Interviewer: A lone tryptophan sits on a strand beside a helix at this site on 6,7-dimethyl-8-ribityllumazine synthase from Verrucomicrobiota. The binder is a 63-residue helical minibinder.

The target sequence is: MSSAQPIRPRMVGKATFSFALVASQYNQEYVQGLVTHAHQELNELEPGCTATLVWAPGAFEIPLLAKLVAEKKKYNAILALGVVLQGATAHADLIGRAVTDSLQRISLEYSVPVINEVLLLQNEDQARQRCLELELNRGIEAARAAVSSARTVREIVSKL

The starting design is: HETLEELEEELAEVDKEIIEGTAKAKAAGSEKEYLKVKRELLKKTISIVKRMFKAAKREMEAQ

How should we read the comparisons?

Designer: Every structure and every change in binding here is computed, not measured. Each variant is made from the best design so far, the working design, and compared with it.

Interviewer: Should L to Q at position 11, in the binder's first helix, be considered a downgrade?

Designer: Yes, a predicted downgrade. Neither the start nor this variant can be placed reliably on the target, so contacts cannot explain it. L11 stays.

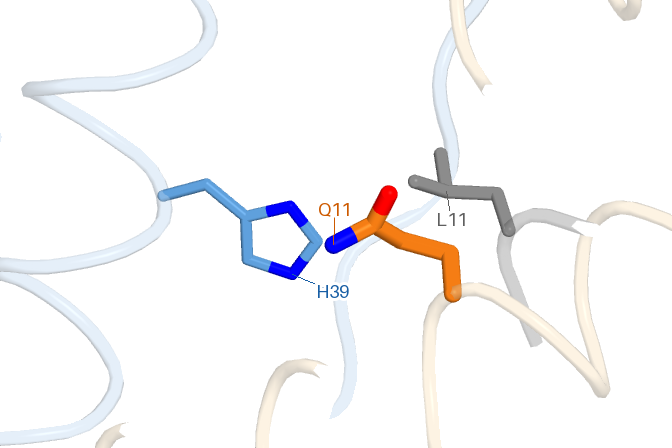
L to Q at position 11 near target H39, with the old side chain gray, the new one orange and target residues blue. Each close-up shows one of several predicted models, with close polar atoms joined by dashes; the discussion ignores those that don't recur across predictions.

Interviewer: What does L to S at position 41, in the second helix, do to the strength of the complex?

Designer: It strengthens it, in the prediction. The binder now takes up a definite position, with S41 hydrogen bonding to target Q40. A polar side chain plausibly suits that amide better than leucine does. This becomes the working design.

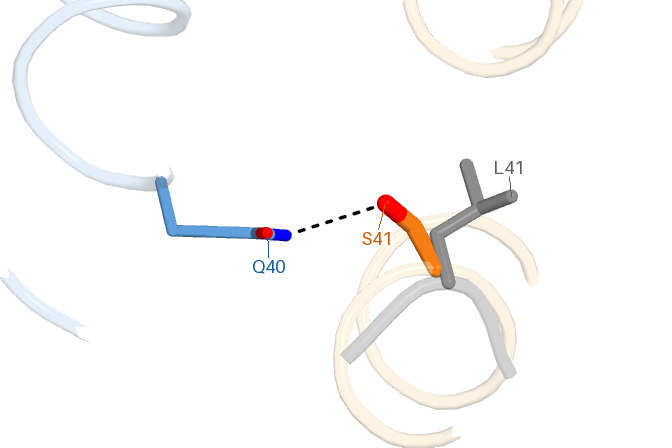
L to S at position 41, with target Q40.

Interviewer: Does S to N at position 41 make a stronger binder?

Designer: No, it is expected to bind about as well, so S41 stays. Asparagine only grazes target Q40, while binder I46 gains contact with target T36 and binder D15 loses it with target H39. Being polar here may matter more than making that particular hydrogen bond.

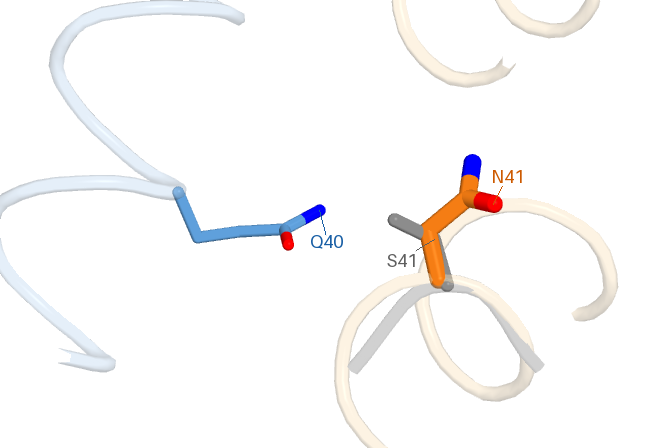
S to N at position 41, with target Q40.

Interviewer: Would T to I at position 45 be preferred for engaging the target?

Designer: No, the working design is predicted to bind better. Isoleucine presses against target T36, H39 and Q40, which threonine only brushes, and binder K38 gains a backbone hydrogen bond to Q40. But farther along the second helix, M60 loses target W55 and A56. Added bulk in one place may cost contact in another.

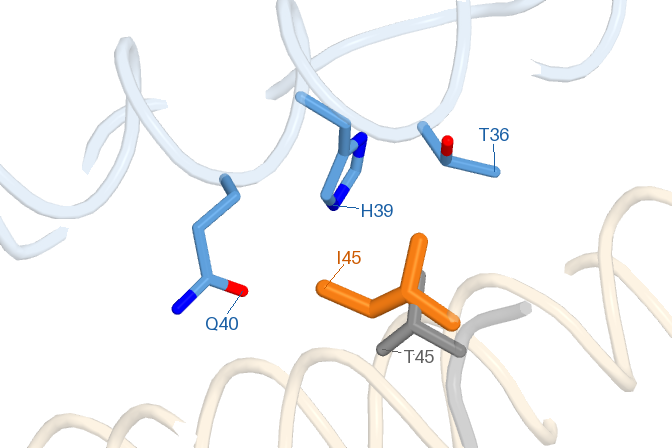
T to I at position 45, with target T36, H39 and Q40.

Interviewer: After K to N at position 38, does the binder bind more or less avidly?

Designer: Far less avidly, the prediction suggests. Lysine only skims target Q40 and E44, yet with asparagine there is no reliable placement. Losing a positive charge near E44 could matter, as could asparagine's poorer fit in a helix.

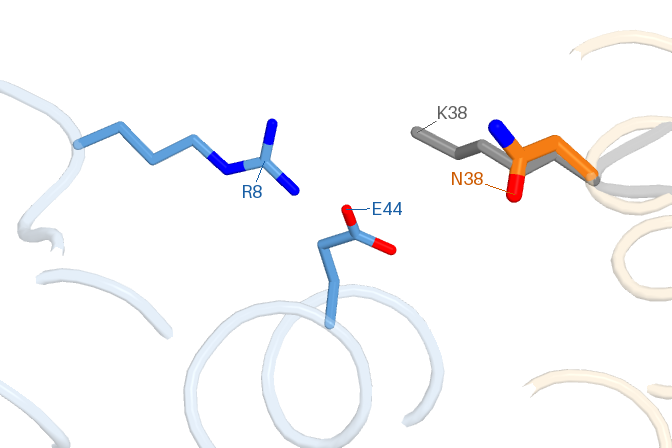
K to N at position 38, laid onto the earlier design's pose, with target R8 and E44.

Interviewer: With K to L at position 50, does the binder hold on more tightly?

Designer: Seemingly not; its modelled grip loosens sharply. K50, in the second helix, lies against target Q32, and the leucine variant finds no settled arrangement. A purely hydrophobic side chain may suit that polar neighbor poorly.

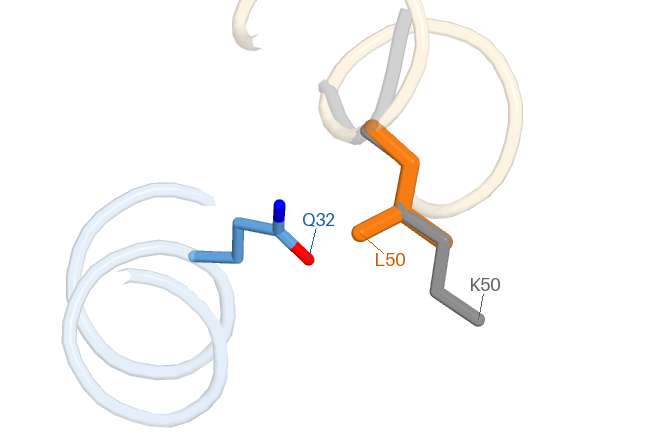
K to L at position 50, with target Q32.

Interviewer: Does K to T at position 50 count as a downgrade?

Designer: Yes, a large predicted downgrade, again without a dependable placement. Threonine is polar, so polarity alone is not enough. Both swaps suggest that lysine's reach toward target Q32, or its charge, is what matters.

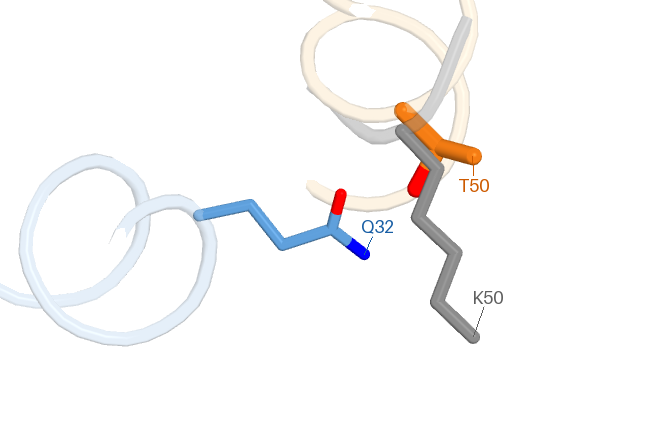
K to T at position 50, with target Q32.

Interviewer: How does L to S at position 42 affect the strength of the complex?

Designer: It is predicted to weaken it greatly. L42 lightly touches target T36, H37 and Q40, and with serine the binder's position becomes uncertain. Such light contacts hardly explain the size of the loss, though leucine may also stabilize the second helix.

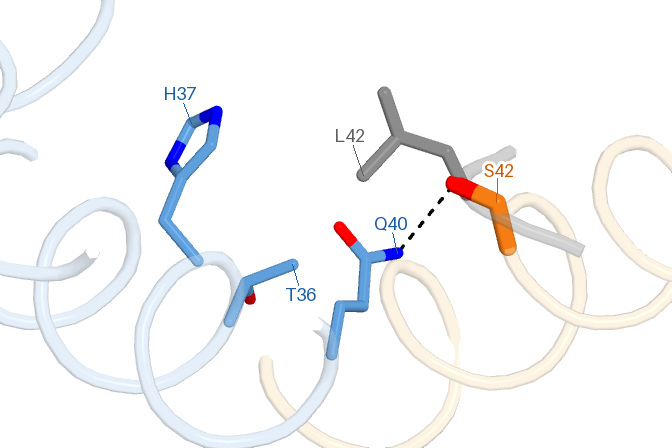
L to S at position 42, with target T36, H37 and Q40.

Interviewer: Is the variant with A to L at position 56 a stronger binder?

Designer: No, it is computed to be much weaker. A56, late in the second helix, rests against target W55, and the leucine variant has no clear docking position. There is probably too little room for a large side chain beside the ring.

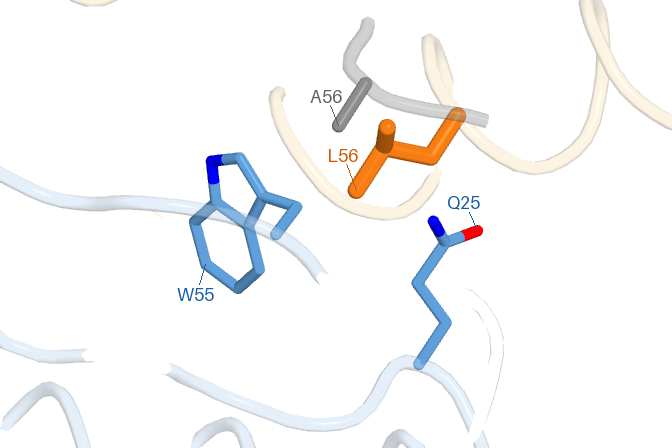
A to L at position 56, with target Q25 and W55.

Interviewer: Would F to V at position 53 be preferred over the working design?

Designer: No, the working design is expected to bind far better. Binder F53 spans target Q28, V31, Q32 and V35 on the helix and W55 on the strand. Valine is presumably too short to bridge them, and no trustworthy complex emerges.

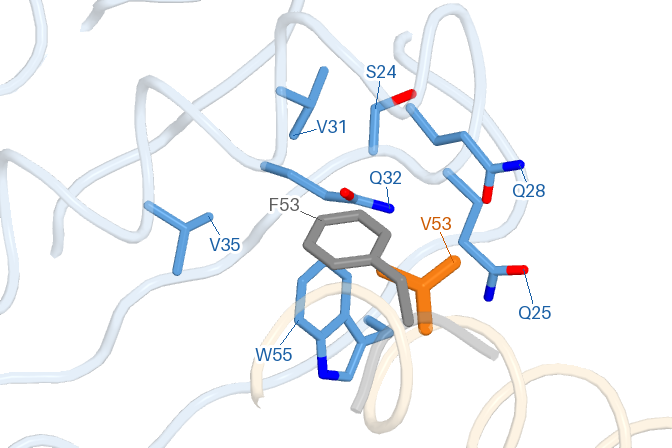
F to V at position 53, with target residues including Q28, V31, Q32, V35 and W55.

Interviewer: After M to I at position 52, is binding more or less avid?

Designer: Much less avid, by the prediction. Binder M52 lies across target L53 and W55, whereas the isoleucine variant cannot be placed with confidence. Both side chains are hydrophobic, so methionine's flexible, unbranched shape may be what fits this strand.

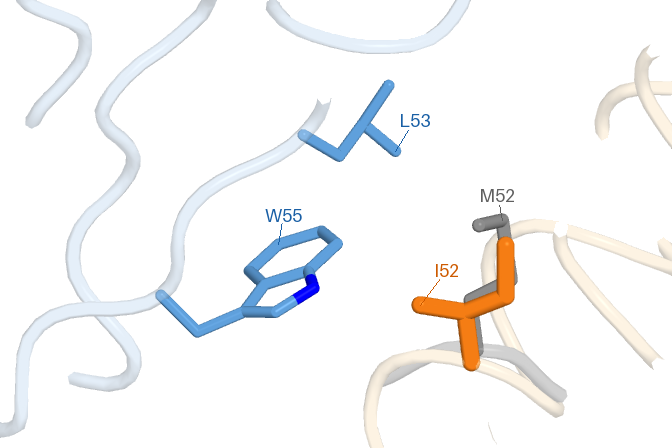
M to I at position 52, with target L53 and W55.

Interviewer: Does I to F at position 18, in the first helix, give a tighter hold?

Designer: Seemingly yes, a far tighter one as modelled. Isoleucine just reaches target Q40, while phenylalanine covers Q40, N43 and E44, its ring probably lying along their side-chain carbons. Binder K38 gains a backbone hydrogen bond to Q40 as binder S41 loses its own bond there. F18 joins S41 in the working design.

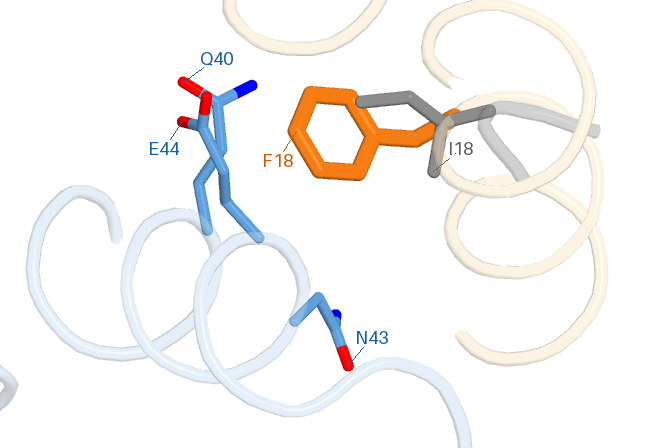
I to F at position 18, with target Q40, N43 and E44.

Interviewer: Should we consider I to A at position 46 a downgrade?

Designer: No, a predicted upgrade, and it is carried forward. Either residue only brushes target T36, but binder L42 now settles against T36, and F53 gains a backbone hydrogen bond to target Q25. Removing isoleucine's branch next to the backbone may let the second helix seat better.

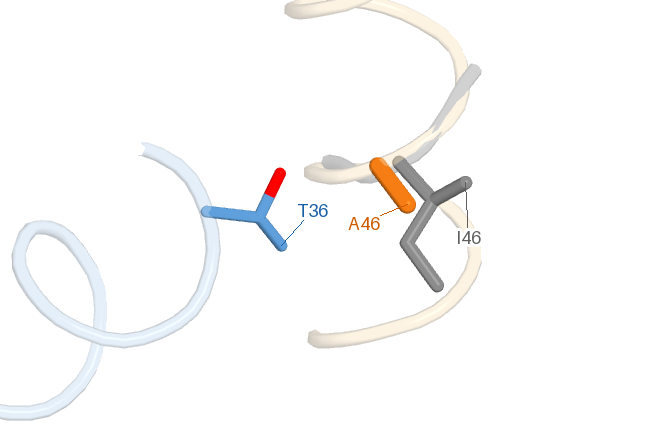
I to A at position 46, with target T36.

Interviewer: In this new working design, what does F to V at position 53 do to the complex?

Designer: It greatly weakens the predicted binding. This time the complex stays defined, showing what is lost. Valine keeps target Q28, Q32 and W55 but gives up V31, V35 and the backbone bond to Q25. Binder L4 also loses W55. The ring seems necessary to reach the target's hydrophobic valines.

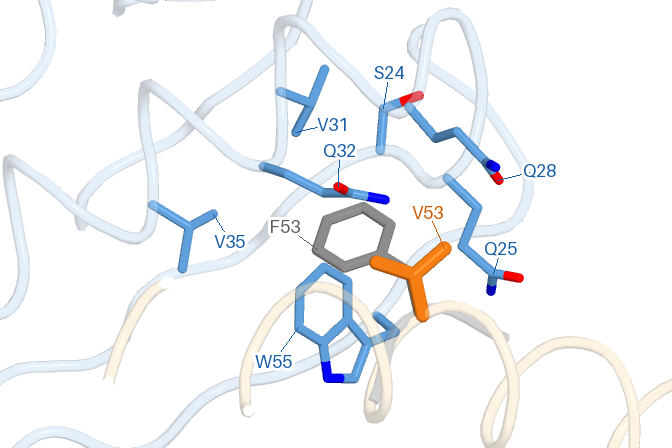
F to V at position 53, with target residues including Q25, V31, V35 and W55.

Interviewer: Does A to G at position 56 give a stronger binder?

Designer: No, it is modelled to bind about as well, and A56 stays. Glycine trades alanine's packing against target W55 for glancing contact with Q25 and W55, while binder F53 picks up target L53. Given the leucine result, smallness appears to be the main requirement.

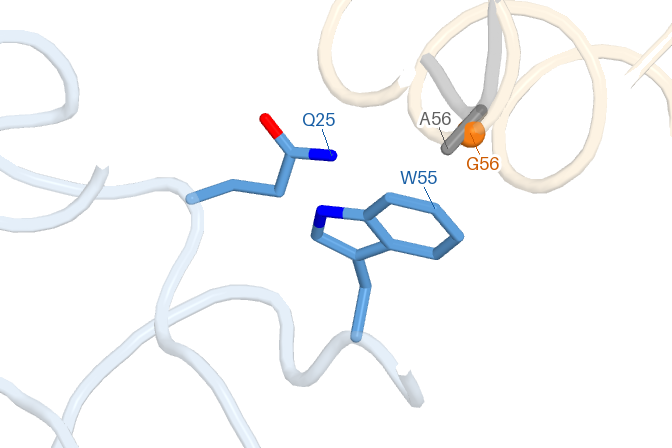
A to G at position 56, with target Q25 and W55.

Interviewer: Would A to H at position 46 be preferred for engaging the target?

Designer: No; neither is predicted to bind better, so A46 remains. Histidine lies against target Q32 and T36 and hydrogen bonds to T36, which alanine scarcely meets, yet there is no net gain. Since a larger residue fits, isoleucine's drawback is probably its shape or hydrophobicity rather than its size.

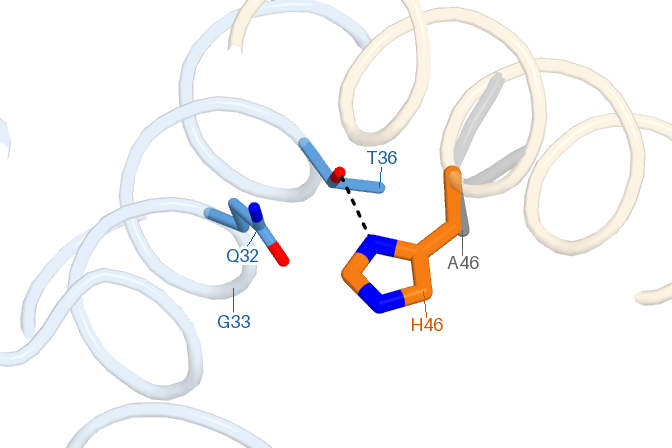
A to H at position 46, with target Q32, G33 and T36.

Interviewer: After F to A at position 18, does the binder bind more or less avidly?

Designer: Less avidly, it seems from the prediction. Alanine makes no lasting contact where the ring covers target Q40, N43 and E44, and binder D15 loses its packing against N43. That supports the idea that this spot needs a broad side chain.

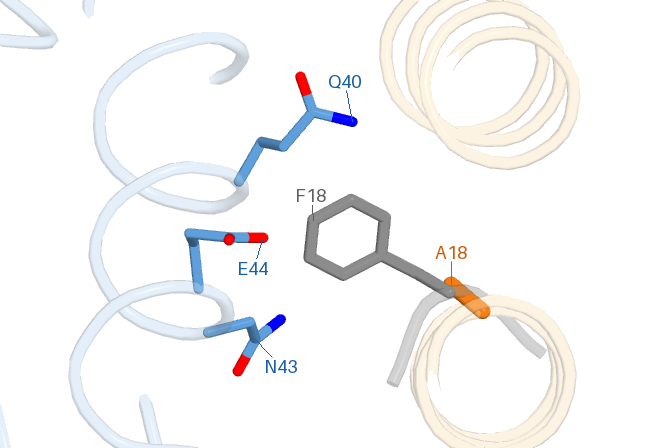
F to A at position 18, with target Q40, N43 and E44.

Interviewer: Which design ranks best overall?

Designer: The one combining L to S at position 41, I to F at position 18 and I to A at position 46. It is predicted to bind far better than the start, with a confidently modelled interface.

Its sequence is: HETLEELEEELAEVDKEFIEGTAKAKAAGSEKEYLKVKRESLKKTASIVKRMFKAAKREMEAQ

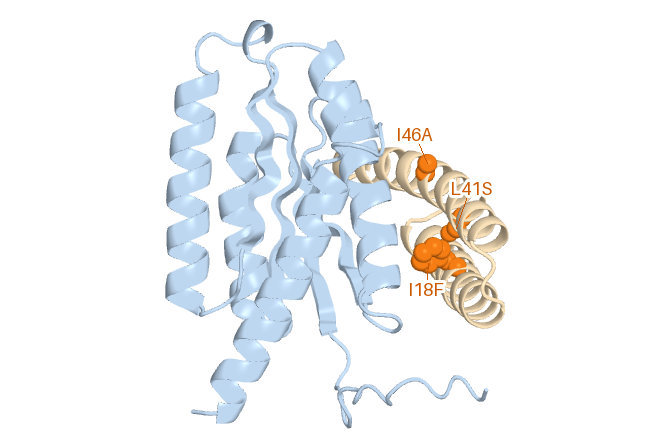
The whole final complex, with the target pale blue, the binder pale orange and the side chains that differ from the start as orange spheres.

Interviewer: So what does this target want from a binder?

Designer: The predictions favor two aromatic anchors. Binder F53 bridges target V31, V35 and W55, supported by a flexible M52 and a small residue at position 56. Binder F18 covers target Q40, N43 and E44. Around it, binder D15 hydrogen bonds to target H39 and N43, while target E44 forms salt bridges with binder K26 and K38 and a hydrogen bond with binder Y34. Of those polar partners, only K38 is tested by a swap.

Between the anchors, the predictions favor a binder with leucine at 42, lysine at 50, a small polar residue at 41 and alanine or histidine at 46. They disfavor shrinking either anchor, asparagine at 38, leucine's bulk at 56, and isoleucine at 45, 46 or 52. Extra local contact alone does not ensure better predicted binding, so each swap is best judged across the whole interface.